Client: The target is an ATPase from Rhodobacterales, possibly just one domain of it.

Target sequence: MTRVRVLITGCSAGGKSTLLEELAHRGWATVSEPGRRVIAAERARDGDGYPWDNAERFAVACLEMAERDWQRAGDAVTFFDRGVVDAAFALRRIGRPAPGRAVLARCPYDRVILAPPWRALFEAKRDPERRHGFDEASVEFEDIAAGLAAMGQATDLLPRTTVNARADWVEKRLAAG

Starting minibinder: MSREIVKKLMKDFYKYEKTNGDKEKIREKGDEYFDLAKKYGDEGDKFLLIDFQYFIYLILDID

Here is the predicted structure of the unmutated complex.
Amino acid sequence: MTRVRVLITGCSAGGKSTLLEELAHRGWATVSEPGRRVIAAERARDGDGYPWDNAERFAVACLEMAERDWQRAGDAVTFFDRGVVDAAFALRRIGRPAPGRAVLARCPYDRVILAPPWRALFEAKRDPERRHGFDEASVEFEDIAAGLAAMGQATDLLPRTTVNARADWVEKRLAAG
Amino acid sequence: MSREIVKKLMKDFYKYEKTNGDKEKIREKGDEYFDLAKKYGDEGDKFLLIDFQYFIYLILDID
């Protein structure tokens, strides 16, 4: 089987991690989000590469980890919970040197799926009486979508539906090519 | 400065998480600190607020 690399990106609270858990339960190879692993490594080394101390170092560490994840993925279809473009956009947002389109030449994804902000899903993951964070998720989504468009990367929008239906949709799109 | 307020809230949230194992209390503290960041932060620093929300979701192991 030829290797297929699928990036799942988009805003916070868009249901990415839940989808990736479901895909893993179905037997697909998945790669967890670089940011969480970077934080864990920084804790272990007692360093200062946290977003509040050194946002650039954090984003660079995420970029390096995402590049390694891309390179180490095997010959199976692999789903990535965020990736090289997310780290590149983070560097751009803080006004630091960021790779552009060249990052996709080094680490091309065969498909990129965008998780949109979805008020109902967002509210279901938090106190129903709270609505803070949806506006920030919307701005985040638009920033990611615009960045991918500027890189010339085609994307598919993840439907606003149950996790099982989302996973079915992903599998159907892979089968159709 | 408003950026420093938001960064301090991020750091304080991280300290709280390191010393508290109750995920629901951590979520409530994250909501509280994020609301404070929106209230007292610079409205024009929206990307720092986006990063704070992202960090909260990383810590809570949710997307």

Consultant: All structures and binding effects here are computed estimates, untested by experiment.

Client: The first candidate has binder mutations K11I and Y14L. Both original residues rest on target W52, and Y14 also lies against R43 and Y50, hydrogen-bonding to them. What's the verdict?

Consultant: Unfavourable, with weaker predicted binding, so the starting design remains the reference. I11 finds no steady partner, and L14 keeps only W52. Leucine has no hydroxyl for hydrogen bonding, which may account for part of the loss.

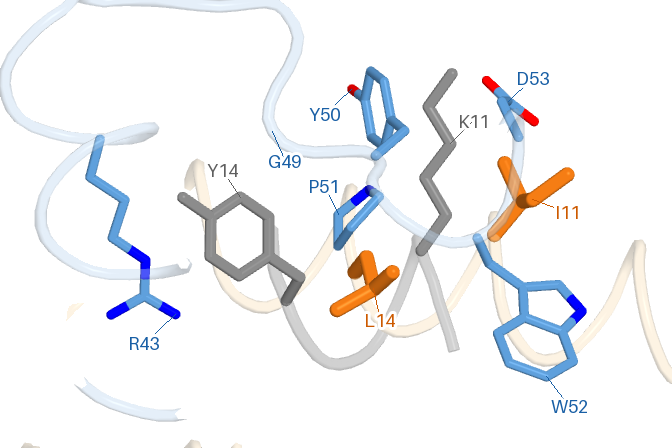
Y14L and K11I near target R43, Y50 and W52, with old side chains gray, new ones orange and target residues blue. Dashes in these pictures mark polar contacts in a single prediction; the discussion ignores those that don't recur across predictions.

Client: Binder Y54 hydrogen-bonds to target E33 and leans on R82, while Y57 covers S12, A13 and F122. How does Y54Q with Y57A fare against the reference?

Consultant: It fares worse in the prediction. Q54 bonds to target R93 and E140 instead, and A57 only grazes S12. The new bonds probably cannot repay the loss of aromatic surface.

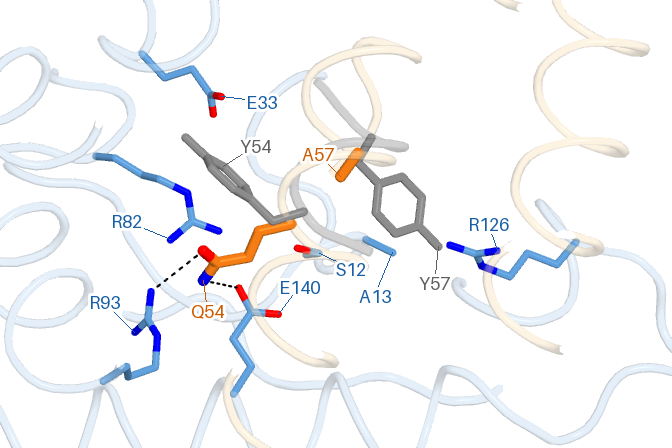
Y54Q and Y57A with target S12, E33, R93 and E140.

Client: Binder D31 forms a salt bridge with target R130. How does D31N alter the interaction when Y54L also replaces the tyrosine at target E33 and R82?

Consultant: The modelled interaction is diminished. N31 loses the bridge and merely brushes target E129, while L54 hardly reaches S12 and R82. Leucine seems a poor substitute for the longer, polar-tipped tyrosine, though either mutation could be responsible.

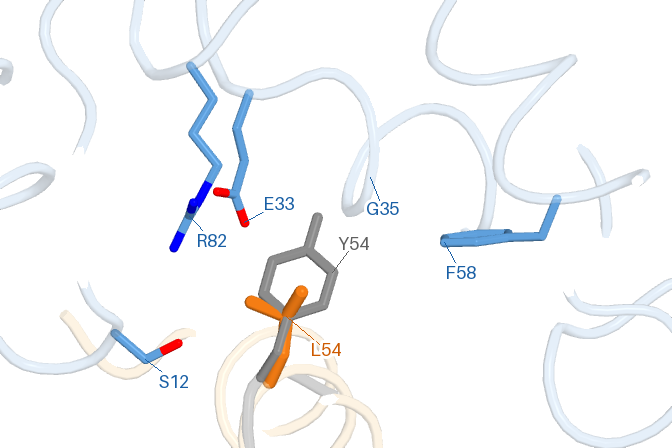
Y54L beside target S12, E33 and R82.

Client: Binder F47 lies against target R93, and L49 just skims E136. What affinity change is expected for F47L with L49F?

Consultant: A predicted decrease. L47 keeps target R93 and adds D143, while F49 stays marginal. A flat ring may suit the arginine better, but some packing elsewhere also disappears, so the cause is unclear.

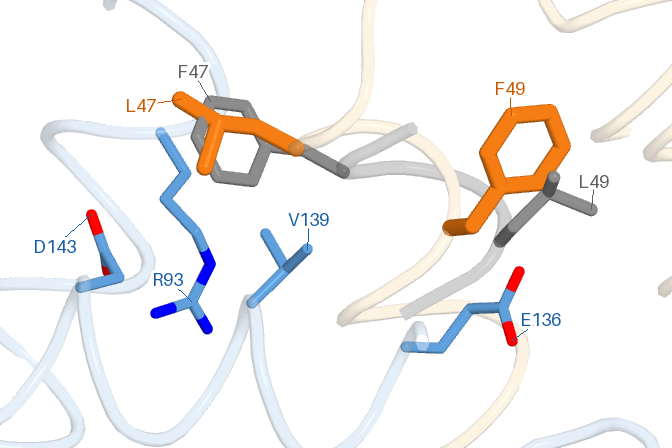
F47L and L49F near target R93, E136 and D143.

Client: Is D31Y with F55K bad news? D31 has that bridge to target R130, and F55 sits against target I39 and W52.

Consultant: No, it's good news for predicted binding, and this becomes the reference. Y31 lies along target E129 and H132 and bonds to the E129 backbone. K55 contacts target W52 and F58, presumably through its long hydrocarbon stem. Binder D35 gains a bond to target H132, although the binder's first helix loses some contact with W52. The R130 bridge appears dispensable, but neither mutation can take sole credit.

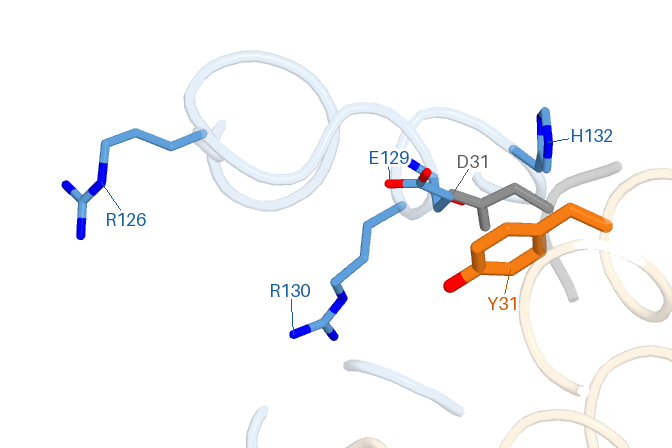
D31Y beside target E129, R130 and H132.

Client: Binder L58 nestles against target G35, R36 and I39, and the terminal D63 hydrogen-bonds to target K16, S17 and T18. What's the verdict on L58Y with D63S?

Consultant: Strongly unfavourable, with much weaker predicted binding. Y58 keeps target R36 and I39 but leaves G35, and S63 has no lasting contact. Tyrosine may be too bulky for the spot beside that glycine.

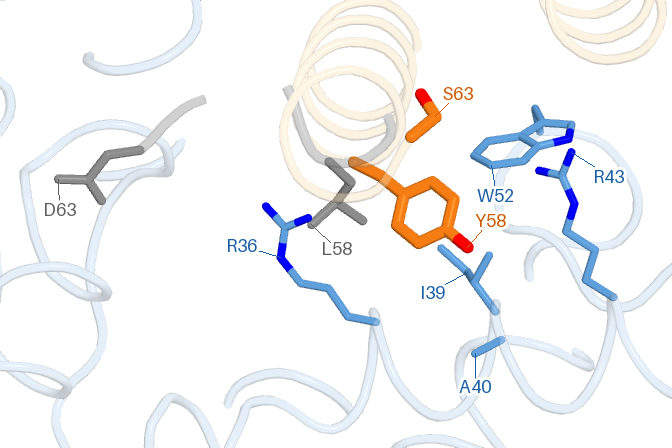
D63S and L58Y near target R36 and I39, with the old binder overlaid on the new pose.

Client: How does F47N with Y54F fare? In the reference, F47 touches target R93 and D143, while Y54 bonds to target E33 and contacts F58 and R82.

Consultant: Far worse, by prediction. N47 retains only target R93, and F54 only R82. Losing both a ring at 47 and the hydroxyl that bonds to E33 is the likely cost.

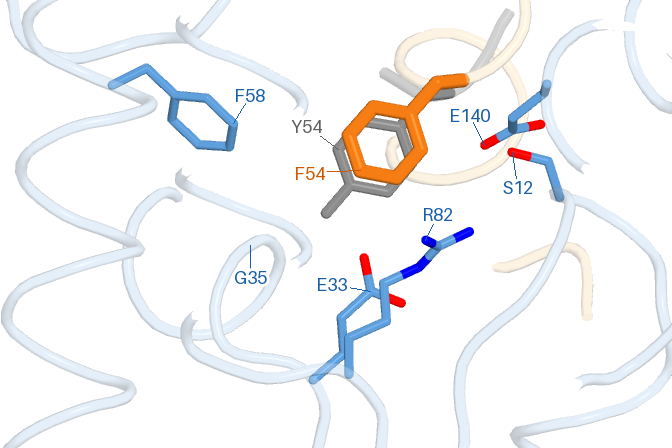
Y54F with target E33, F58 and R82.

Client: Binder E28 has no stable partner, and L58 meets target G35, R36 and I39. How do E28A and L58I alter the interaction?

Consultant: The modelled interaction is enhanced, and both mutations enter the reference. I58 keeps the same neighbours, and A28 is only faintly in touch with target E129. Binder K18 gains a bond to the backbone of target G47, while Y31 loses its bond to E129. Isoleucine may fit more snugly, or removing a negative charge near E129 may help; the contacts don't settle it.

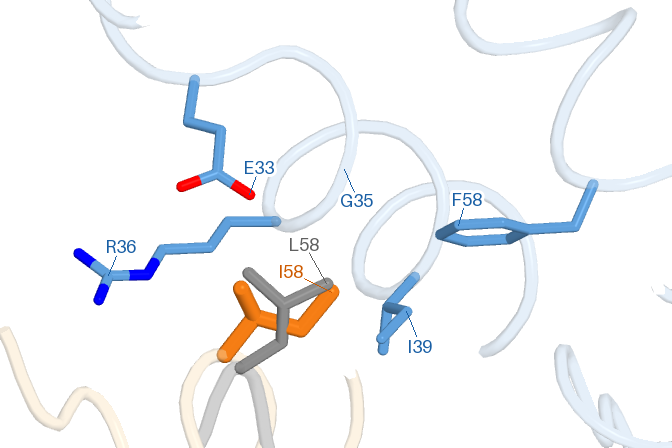
L58I against target G35, R36 and I39.

Client: Binder I62 bonds to target R36 through its backbone, and D63 bonds to target A13 and G15 through T18. What affinity change is expected for I62E with D63T?

Consultant: A decrease is predicted. E62 forms a salt bridge with target R130, and T63 bonds to S17, E33 and R36. Exchanging a hydrophobic side chain for a charged one may cost more than these polar contacts return.

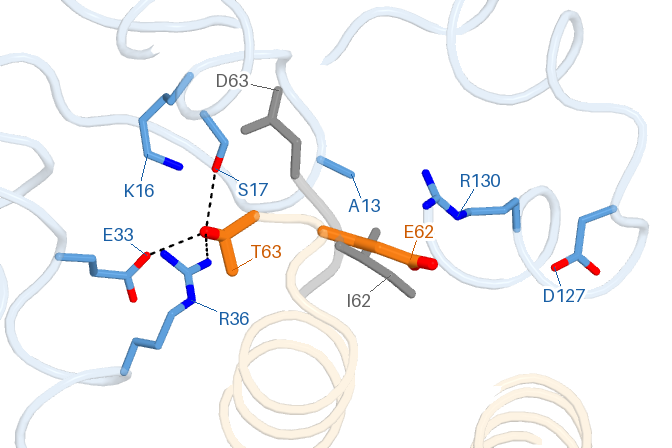
D63T and I62E among target S17, E33, R36 and R130.

Client: Is I50V with D63T bad news? I50 rests on target E136, V139 and E140, and D63 holds the target stretch from A13 to T18.

Consultant: No, it's good news in the model, and this is the new reference. V50 keeps the same partners, while T63 only brushes target R43. Binder K46 and F47 now reach target V139, and I62 settles against R36. The smaller valine may let the helix sit closer. The aspartate's bonds appear unnecessary, and since D63T occurs in both candidates, the previous setback more likely comes from I62E.

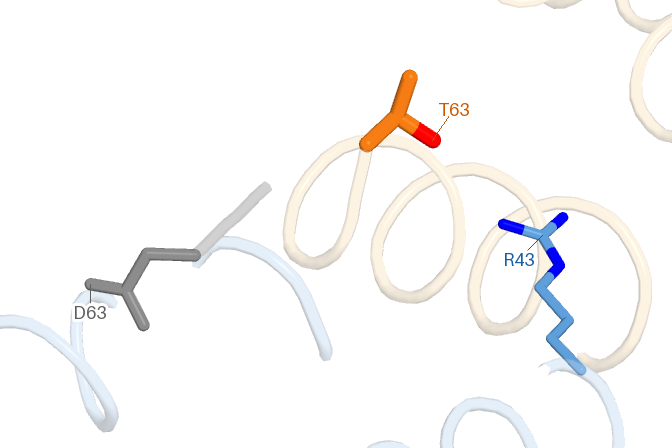
D63T near target R43, with the old binder overlaid on the new pose.

Client: Binder F34 lies against target H132 and E136, and Y54 still occupies the site at target E33, F58 and R82. What's the verdict on F34L with Y54Q?

Consultant: Very unfavourable, with a large predicted loss. L34 makes no consistent contact, and Q54 again turns to target E140. Both aromatic sites are vacated, which probably explains the drop.

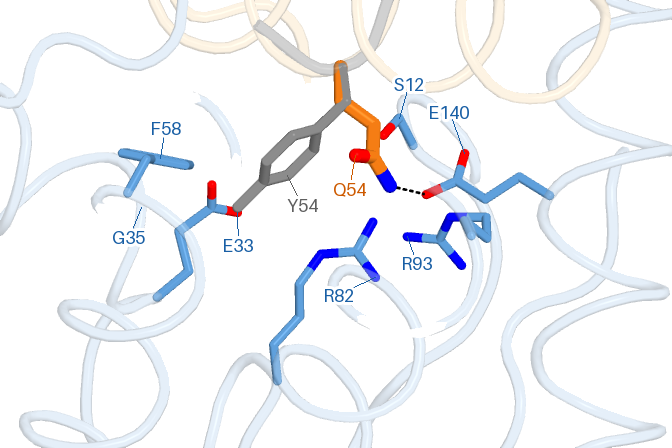
Y54Q with target E33, F58, R82 and E140.

Client: How does F34L fare with F47L? Those rings contact target H132 and E136, and target R93, V139 and D143, respectively.

Consultant: It is predicted to fare far worse. L34 scarcely meets target H132, and L47 loses V139. Leucine is hydrophobic too, so the reach and flat shape of phenylalanine seem to matter.

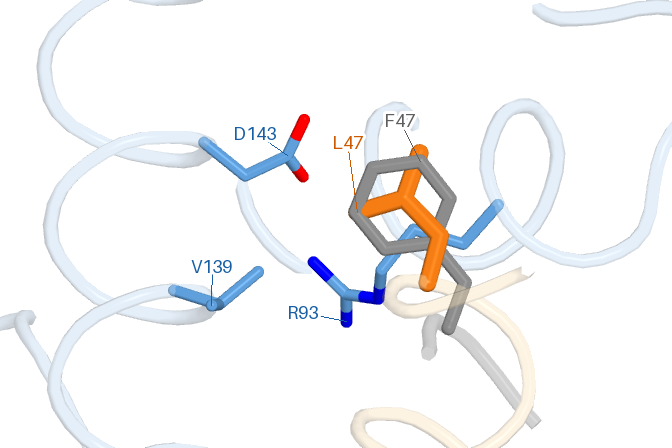
F47L beside target R93, V139 and D143.

Client: How do Y54D and I62F alter the interaction? Y54 bonds to target E33, and I62 now lies across target R36, I39 and R43.

Consultant: The predicted interaction is greatly diminished. No reliable pose emerges, so new contacts can't be assigned. Aspartate would bring a negative charge close to target E33, a plausible penalty, and the effect of F62 is unknown.

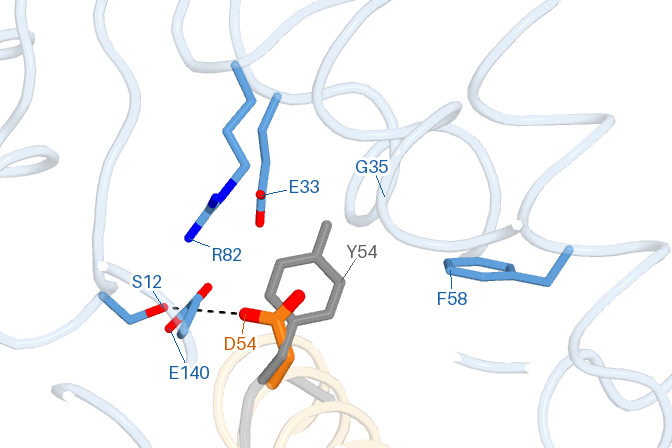
Y54D with target E33, F58 and R82.

Client: Binder D35 hydrogen-bonds to target H132, as Y54 does to target E33. What affinity change is expected for D35S with Y54F?

Consultant: The prediction is a decrease. S35 loses its hold on H132. F54 keeps the packing against target E33, F58 and R82 but cannot form the hydrogen bond. That suggests the ring alone is insufficient, although D35S may share the blame.

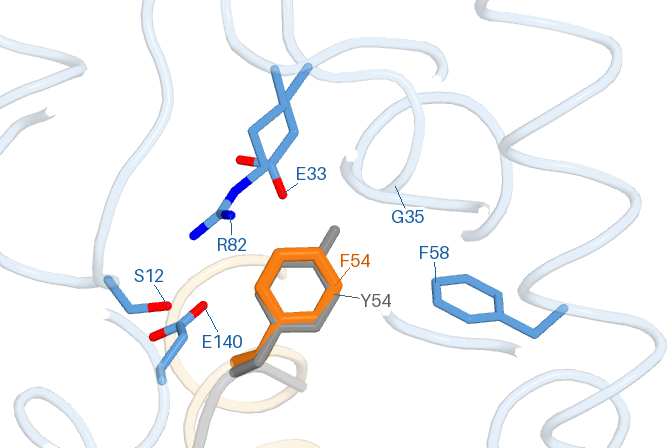
Y54F against target E33, F58 and R82.

Client: Is Y14I with V50A bad news? Y14 now rests on target W52, and V50 on target E136, V139 and E140.

Consultant: Yes, very bad news for predicted binding. I14 shifts to target Y50, and A50 keeps only E136. Valine is tolerated in place of isoleucine here, but alanine is probably too small to span the patch.

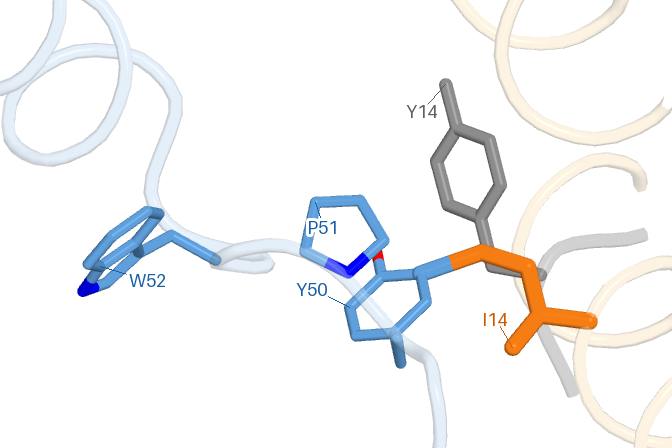
Y14I near target Y50, P51 and W52.

Client: Binder K38 forms salt bridges with target D135 and E136 and bonds to the H132 backbone. Q53 bonds to the backbone of target G133. What's the verdict on K38M with Q53L?

Consultant: Highly unfavourable, with far weaker computed binding. M38 lies against target H132, and L53 against G133 and E136, but the polar bonds are gone. This acidic surface with exposed backbone seems to need charge and hydrogen bonding.

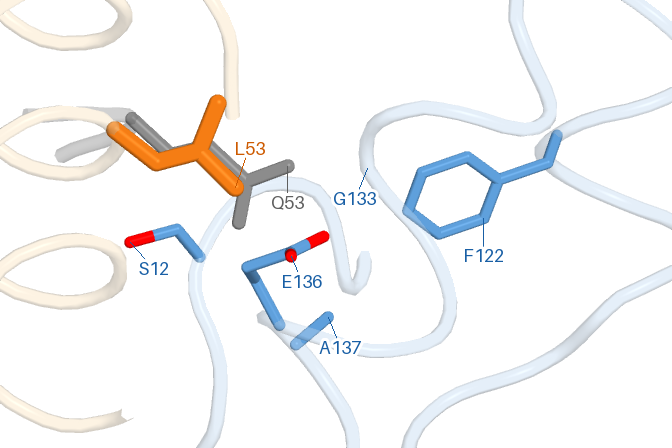
Q53L beside target G133 and E136.

Client: How does K38A with I58Y fare? K38 has those bridges to target D135 and E136, and I58 fits against target G35, R36 and I39.

Consultant: Far worse in the prediction, and the pose is too uncertain to read contacts from. Alanine cannot form salt bridges, and tyrosine may again crowd position 58; either could contribute.

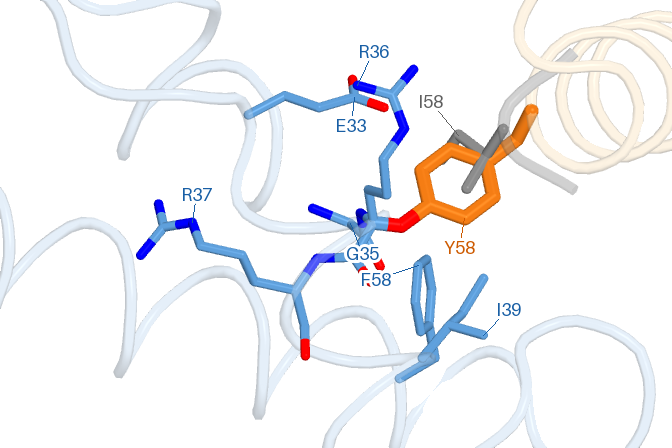
I58Y with target G35, R36 and I39.

Client: How do F47R and L49V alter the interaction? F47 covers target R93, V139 and D143, while L49 sits at the fringe of E136.

Consultant: The modelled interaction is sharply diminished. R47 gains a salt bridge to target D143 but loses V139, and V49 remains peripheral. Placing a positive charge against target R93 and giving up hydrophobic contact probably outweigh the bridge.

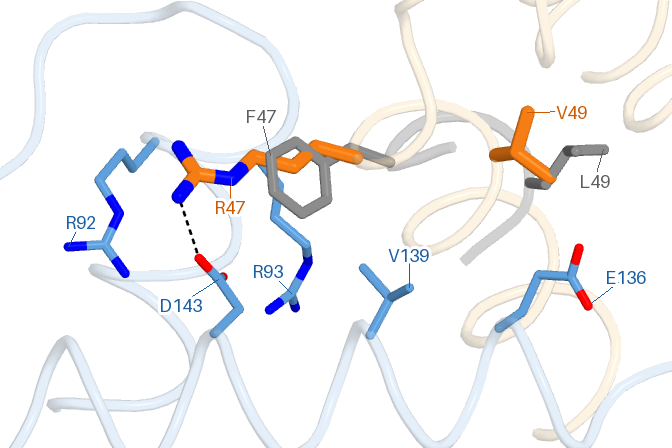
F47R and L49V near target R93, E136, V139 and D143.

Client: What affinity change is expected for F34S with D35A? Both original residues engage target H132, and F34 also meets E136.

Consultant: A large predicted decrease. S34 has no steady partner, and A35 hardly reaches H132. These short side chains likely leave the histidine without its packing and hydrogen-bonding partners.

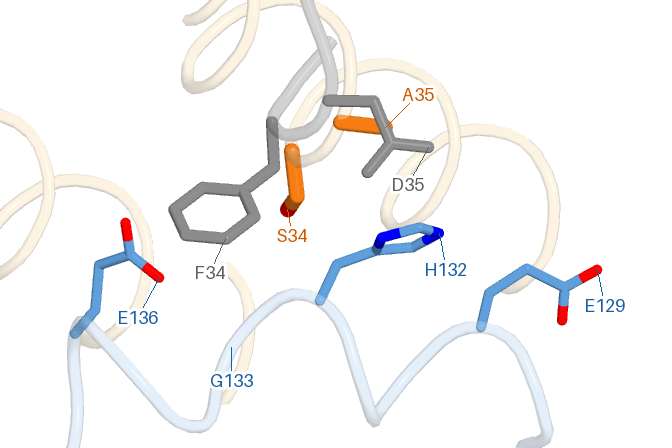
F34S and D35A near target H132 and E136.

Client: Which design is best overall?

Consultant: The current reference, carrying E28A, D31Y, I50V, F55K, L58I and D63T. It is predicted to bind far better than the starting design, with a confidently modelled interface.

Final sequence: MSREIVKKLMKDFYKYEKTNGDKEKIRAKGYEYFDLAKKYGDEGDKFLLVDFQYKIYIILDIT

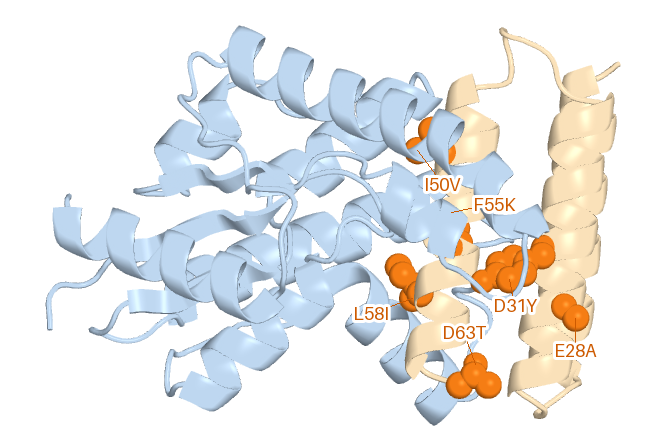
The final complex, with the target pale blue, the binder pale orange and side chains that differ from the start as orange spheres.

Client: What does this target want from a binder?

Consultant: Mutations come in pairs, so individual preferences are inferences. On the binder's third helix, the predictions favor tyrosine at 54, bonding to target E33 while lying against F58 and R82, and phenylalanine at 47 over target R93, V139 and D143. Medium-sized, branched hydrophobic residues suit the nearby sites: valine at 50 against target E136, V139 and E140, and isoleucines at 58 and 62 along target R36 and I39. Q53 supplies a bond to the target G133 backbone, and Y57 covers target S12 and A13.

On the second helix, they favor phenylalanine at 34 and aspartate at 35 around target H132, with lysine at 38 for target D135 and E136. The first helix contributes Y14 against target W52 and E17 paired with R43.

They disfavor replacing these aromatic rings with smaller side chains, stripping the polar groups from 38, 53 or 54, and placing tyrosine at 58 or alanine at 50. New charges at 47 and 62 are also best avoided: even with an added salt bridge, those candidates are predicted to bind more weakly.